# Nanobody mutants against a peptidoglycan binding-like domain

Target, a peptidoglycan binding-like domain-containing protein from Streptomycetaceae: MANKWARTRAFWAGVVVASTTALLGGLASSPAQAYWPQDLATCKQAYGSEVYLAWDIPTVVLAKGSSGVCVRGLQDALLEAGAVRAEDQPGFVDGSFGPKTYNAVVAFQRRAGVTGGADGVVGRYTWHHLIATVGFE

Starting nanobody (the binder), numbered sequentially along the chain: EVQLVESGGGLVQAGGSLRLSCAASGFTFSTIYTGWYRQAPGKQRVVVASIFPSGPTRYPDSVKGRFTISRDNAKNTVYLQMNSLKPEDTAVYYCAKPAFHPEKKYHWGQGTQVTVSS

Structure prediction before any mutation:
Amino acid sequence: MANKWARTRAFWAGVVVASTTALLGGLASSPAQAYWPQDLATCKQAYGSEVYLAWDIPTVVLAKGSSGVCVRGLQDALLEAGAVRAEDQPGFVDGSFGPKTYNAVVAFQRRAGVTGGADGVVGRYTWHHLIATVGFE
Amino acid sequence: EVQLVESGGGLVQAGGSLRLSCAASGFTFSTIYTGWYRQAPGKQRVVVASIFPSGPTRYPDSVKGRFTISRDNAKNTVYLQMNSLKPEDTAVYYCAKPAFHPEKKYHWGQGTQVTVSS
């Protein structure tokens, strides 16, 4: 059994939380950023990440049928990238990689010219293009 | 060749306003993140405004309500409107976009100095 171990490098910024309960944990003031970094950070911590072309990206591969926190992170990034059709945006971030997420991934892959083409599979090249496009650390 | 050129900096009294411009060549702004950053002497470079491909903008609390980022795709230019300036806003201001490069995360402009006198 190969023990593929993801390194927990790079200090993560804490969660921005309502101040009245700040005593419960370390509130970190982050740059003005979307909430997607929390799902993405959780995805990277649970399933691993790598620095690829200067960006820290998930190593998980997502495709139609995938589910969970990494899918939520993907869906948030697709919204910020402008890859989601207006009629699909309500309820889009649901953690389930279905037809709407597939269509958004393909639309992004075509627009960005992702290496390997627009196959609806989110691997290393798609993660990199997407995360860099939206500028999320 | 990608180039970003900041302009519009200068000396202004506290309470004043400045508008910075970031003119781009070699790419278009419309489908990629762009941010304004600043670096005060002895400090780290930090983001002060972001505009995302889908249109939303974001600001840290220190400048929210005073700074506005905007994008003019026809002129391939990003702006930073800075109002109610304070001495602590004194810094070199940079625009940046992702570089898609093995050794650097962002392309940066050369920067424009903003000095706010009390």

All structures were computed rather than measured, and every binding outcome is a prediction drawn from a modelled interface.

## 1. K105E

When it came to K105E, predicted binding to the target got far worse. In the parent sequence, the best design so far, binder K105 in CDR3 lay against target A54, W55 and E137 and formed a salt bridge with E137. The mutant could not be placed reliably. Turning attraction into repulsion was a plausible cause in this background.

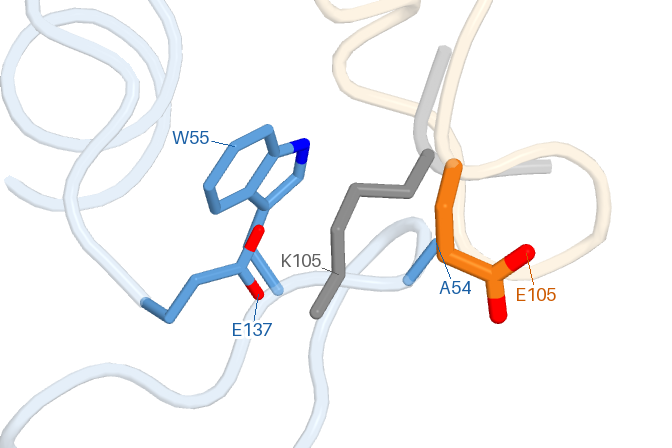
K105E laid onto the parent pose near target A54, W55 and E137, with the old side chain gray, the new one orange and target residues blue. In every panel, a dashed line is a polar contact in that particular model; the text follows the consensus of the predictions, so the two can differ.

## 2. P98Y

The binder with P98Y was a far weaker predicted hit than the parent sequence. Its CDR3 proline had rested on target W55 and A132, whereas the mutant had no dependable pose. Tyrosine may have been too bulky for this space, or the loop may have needed the rigidity of proline.

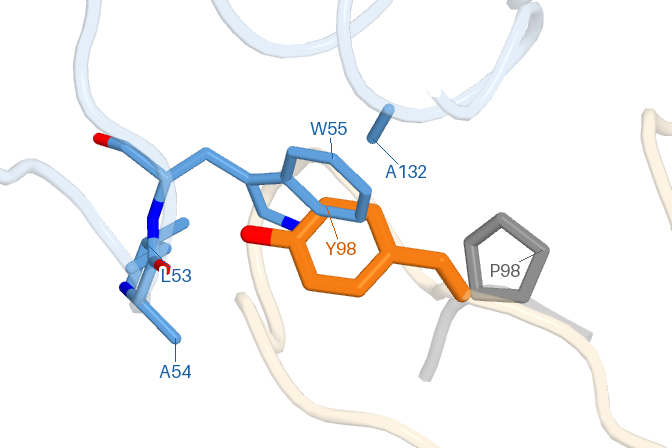
P98Y laid onto the parent pose, with target L53, A54, W55 and A132.

## 3. P102D

With P102D, modelled binding came out far weaker than for the parent sequence. Binder P102 in CDR3 had made a nonpolar contact with target L53. The mutant's placement was uncertain, but a carboxylate would probably be a poor partner for leucine, and losing proline could also loosen the loop.

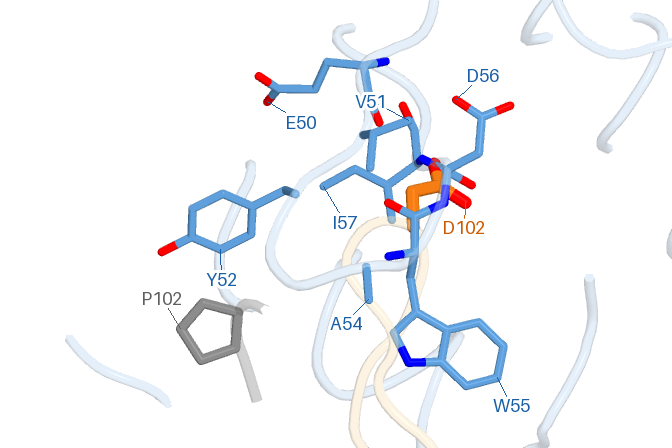
P102D laid onto the parent pose, with target residues including Y52, A54, W55 and D56.

## 4. P53K

For P53K, predicted binding fell steeply. Binder P53 in CDR2 had sat against target A81 and T133, and no reliable complex emerged with lysine. A long, charged side chain presumably fitted these small, uncharged neighbours less well than the compact ring.

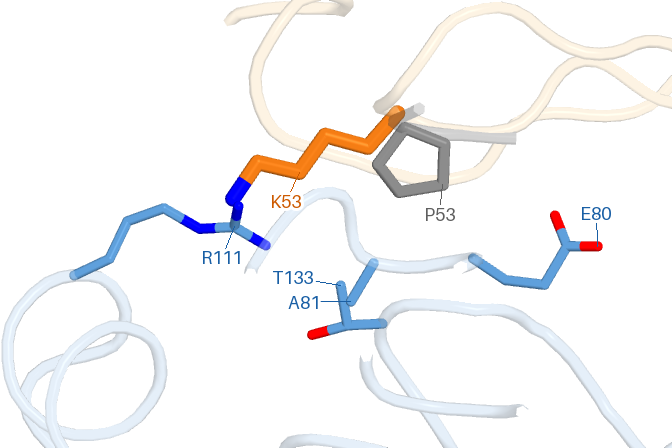
P53K laid onto the parent pose, with target E80, A81, R111 and T133.

## 5. S54N

The S54N mutant was predicted to be a much weaker binder than the parent sequence. Binder S54 in CDR2 had nestled against target E80, making one hydrogen bond between their backbones and another to the E80 backbone. The larger asparagine may have disturbed this close approach, although its pose was too uncertain to tell.

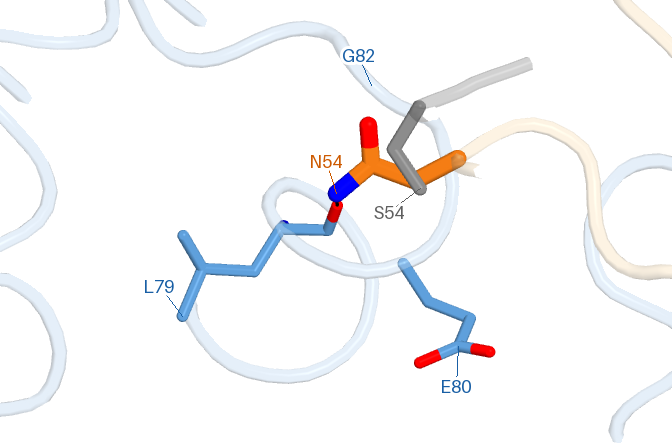
S54N with target L79, E80 and G82.

## 6. I32T/K105S

With I32T/K105S, computed binding came out far weaker than for the parent sequence. Binder I32 in CDR1 had only grazed target T133, while binder K105 had paired with target E137 and leaned on A54 and W55. No trustworthy pose was obtained. Serine lacks the reach and charge of lysine, but either change could have caused the loss.

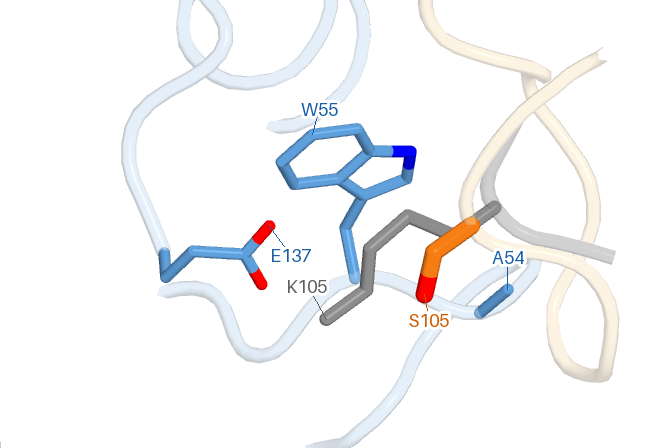
K105S laid onto the parent pose, with target A54, W55 and E137.

## 7. Y33A/S50E

In the case of Y33A/S50E, predicted binding got worse. In CDR1, binder A33 kept the backbone hydrogen bond with target T133 and the contact with V134, but no longer reached G135. Binder position 50 in CDR2 had no consistent target contact before or after. The pose shifted, and binder Y106 lost its hydrogen bond to target E137. Removing the aromatic ring may have contributed, though the two changes were not separated.

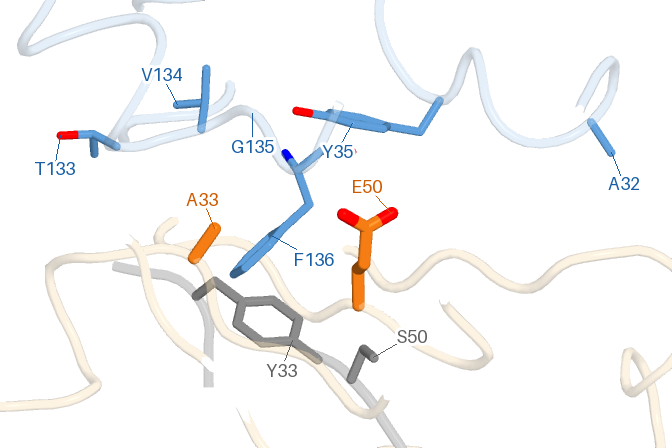
Y33A/S50E with target residues including Y35, T133, V134 and G135.

## 8. K105D

The binder with K105D was a far weaker predicted hit than the parent sequence, and its position on the target was unresolved. Aspartate could not replace the lysine's salt bridge with target E137 and offered less nonpolar surface to target A54 and W55. This parent sequence thus appeared to depend on the lysine.

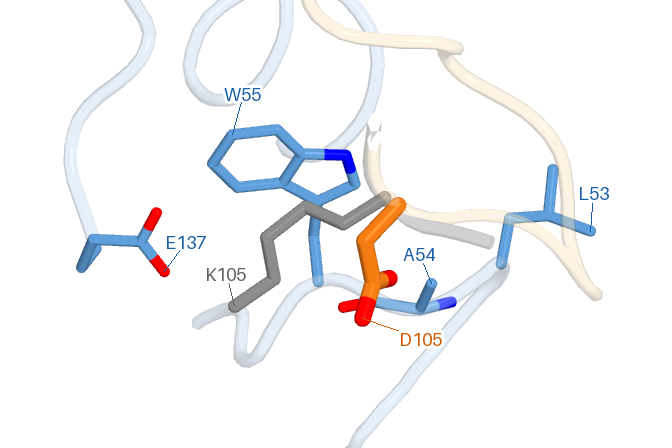
K105D laid onto the parent pose, with target L53, A54, W55 and E137.

## 9. Y33L/F100L

With Y33L/F100L, modelled binding came out much weaker than for the parent sequence, which was still the starting design. Binder Y33 had covered target V134 and G135, and binder F100 in CDR3 had lain against target H129 and A132. The mutant gave no reliable pose. Leucine is hydrophobic but lacks a flat aromatic face, which may have mattered at either position or both.

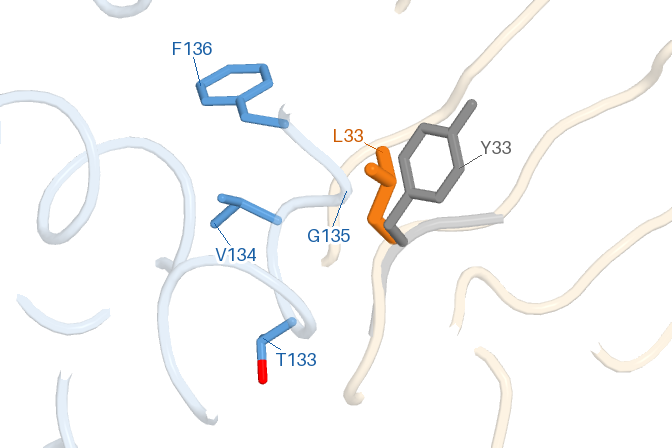
Y33L laid onto the parent pose, with target T133, V134, G135 and F136.

## 10. T31L

When it came to T31L, predicted binding got far better. This CDR1 residue only brushed target R111 and T133 both before and after, so its own contacts did not explain the gain. The pose shifted, bringing binder I32 onto target T133 and moving binder P53 from target A81 to E80 and V134, while binder Y33 and F52 came away from V134. Leucine may have acted indirectly, by reseating the loops. The change was carried forward.

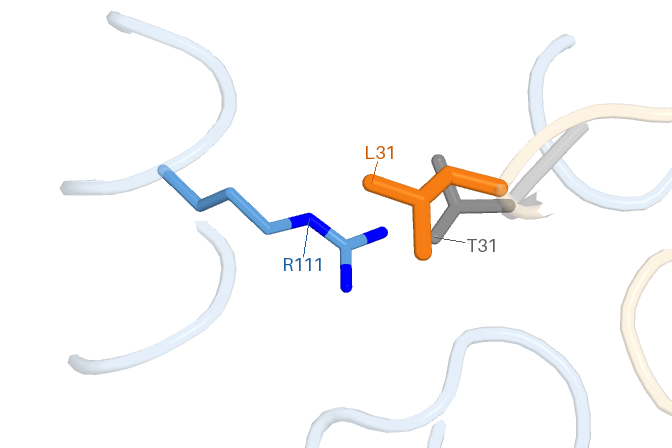
T31L with target R111, the previous binder laid onto the new pose.

## 11. I32T

The I32T mutant was a far weaker predicted hit than the parent sequence, now carrying T31L. Binder I32 had pressed against target T133, whereas threonine scarcely reached it in a shifted pose. The larger, more hydrophobic isoleucine probably helped to seat CDR1 on this target helix.

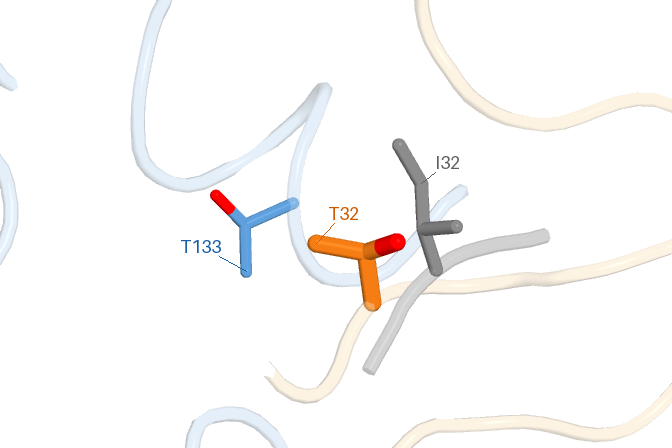
I32T with target T133.

## 12. R58L

With R58L, computed binding came out weaker than for the parent sequence. Binder R58 in CDR2, initially paired with target E80, by now lay against target Y35 and hydrogen-bonded to the A34 backbone. Leucine, whose side chain cannot donate such a bond, merely grazed target A10. As the pose shifted, binder S54 lost a backbone hydrogen bond to target E80. New contacts of binder Y33 with target V134, and binder P53 with target A81 and T133, apparently did not compensate.

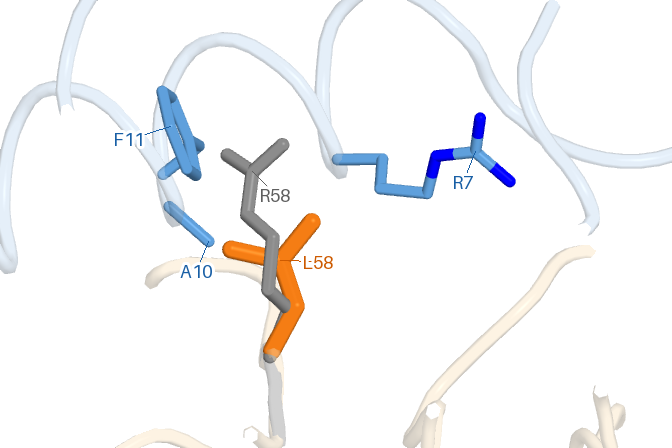
R58L with target R7, A10 and F11, the previous binder laid onto the new pose.

## 13. R58S

For R58S, predicted binding got worse. Serine made no lasting contact, giving up the arginine's interactions with target A34 and Y35, although a shift in pose brought binder F52 onto target F136. Together with R58L, this suggested that the position benefited from both length and hydrogen-bonding ability.

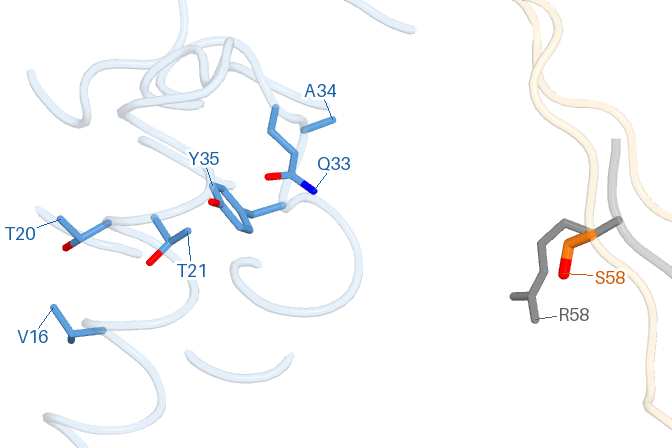
R58S with target residues including Q33, A34 and Y35.

## 14. P56R

The binder with P56R was a stronger predicted hit than the parent sequence. Its CDR2 proline had made only glancing contact with target R9, Y35 and E80, whereas arginine lay along E80 and formed a salt bridge with it. A polar partner for this acid plausibly helped, but the binder also adopted a different pose, so the gain could not be assigned to one contact. The change was retained alongside T31L.

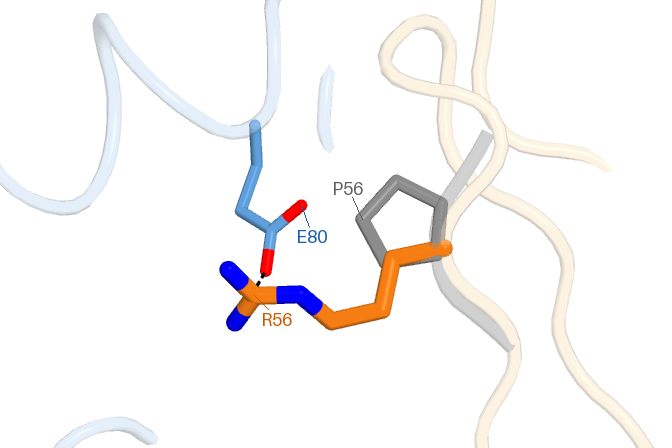
P56R with target E80, the previous binder laid onto the new pose.

## 15. S54H

With S54H, modelled binding came out weaker than for the parent sequence. Histidine stayed against target E80 and preserved the bond between the backbones, but the serine's additional hydrogen bond to E80 disappeared and the pose shifted. As with S54N, a small hydroxyl side chain seemed to fit better than a larger polar one.

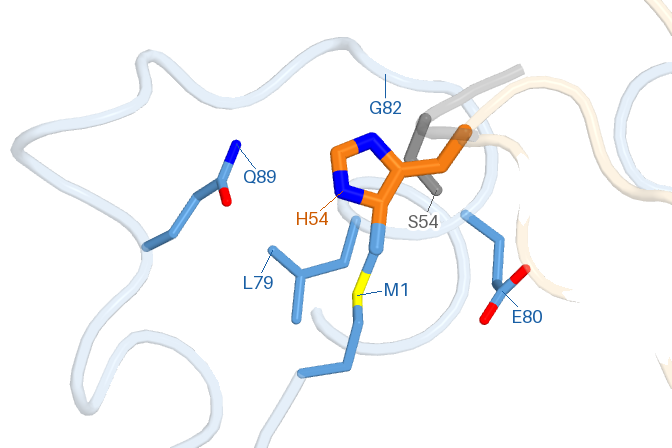
S54H with target residues including L79, E80 and G82.

## 16. F29V/A99S

In the case of F29V/A99S, predicted binding got better. Binder position 29 in CDR1 had no persistent target contact with either residue. In CDR3, A99 had likewise had none, but S99 made a backbone hydrogen bond to target W55. The pose shifted, and binder K105 gained packing against target E137. Better seating of CDR3 was a possible explanation, although neither change was tested alone. Both were carried forward.

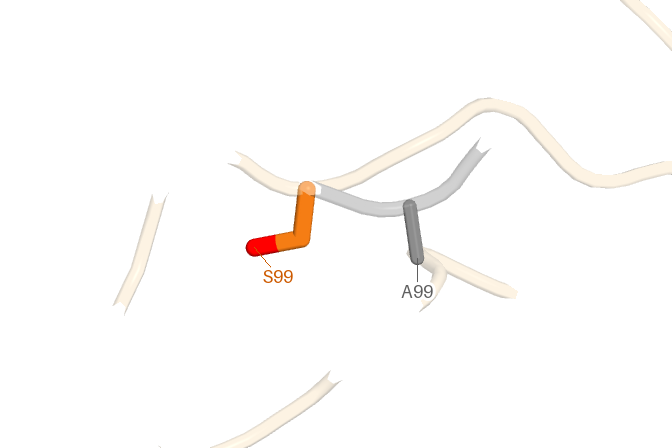
A99S, with no target residue close enough to be drawn.

## 17. R56S/K105E

The binder with R56S/K105E was predicted to be a hit comparable to the parent sequence, which was kept. In a shifted pose, binder S56 hydrogen-bonded to target E80 in place of the salt bridge. Binder E105 still lay on target W55, but lost its contact with A54 and its salt bridge with E137, leaving like charges close together. The contacts did not explain this tolerance, which contrasted with mutant 1. The improved background or the accompanying R56S may have offset the cost.

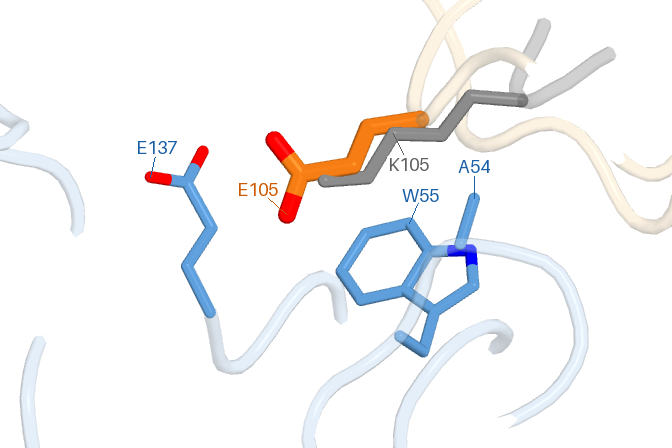
K105E with target A54, W55 and E137.

## Final design and target preferences

The best design was mutant 16, carrying F29V/T31L/P56R/A99S. It was predicted to bind far better than the starting nanobody, and its interface was modelled with confidence.

Final sequence: EVQLVESGGGLVQAGGSLRLSCAASGFTVSLIYTGWYRQAPGKQRVVVASIFPSGRTRYPDSVKGRFTISRDNAKNTVYLQMNSLKPEDTAVYYCAKPSFHPEKKYHWGQGTQVTVSS

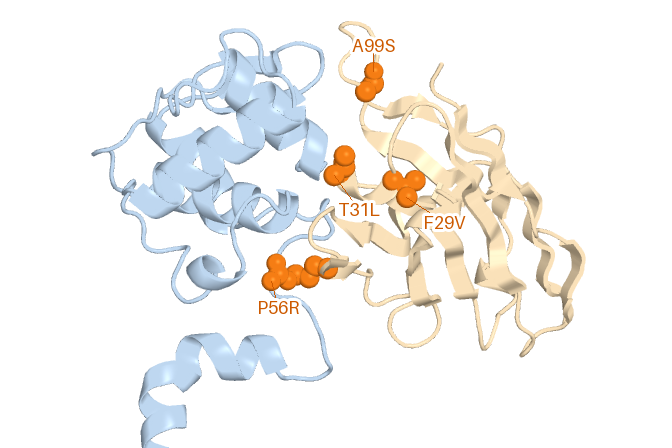
The whole final complex, with the target pale blue, the binder pale orange and the side chains of F29V/T31L/P56R/A99S as orange spheres.

The predictions favored hydrophobic side chains in CDR1, with L31 against target R111, I32 against target T133, and Y33 covering target V134 and G135 while bonding to the T133 backbone. In CDR2, they favored compact P53 beside target A81 and polar partners for target E80: a small serine at 54 and arginine at 56, where serine may also serve. Binder R58 reached target Y35, and binder F52, which was never varied, spanned target Y35, E80, V134 and F136.

In CDR3, the favored arrangement surrounded target W55 with binder P98, S99, K105 and Y106, the last two also engaging target E137. Binder F100 rested on target H128, H129 and A132, and binder P102 on target L53.

The predictions argued against bulk or charge in place of the binder prolines at 53, 98 and 102, larger residues at 54, shorter ones at 32 and 58, and removing both aromatic rings at 33 and 100. Lysine remained the safer choice at 105, since glutamate was tolerated only in the improved background together with R56S.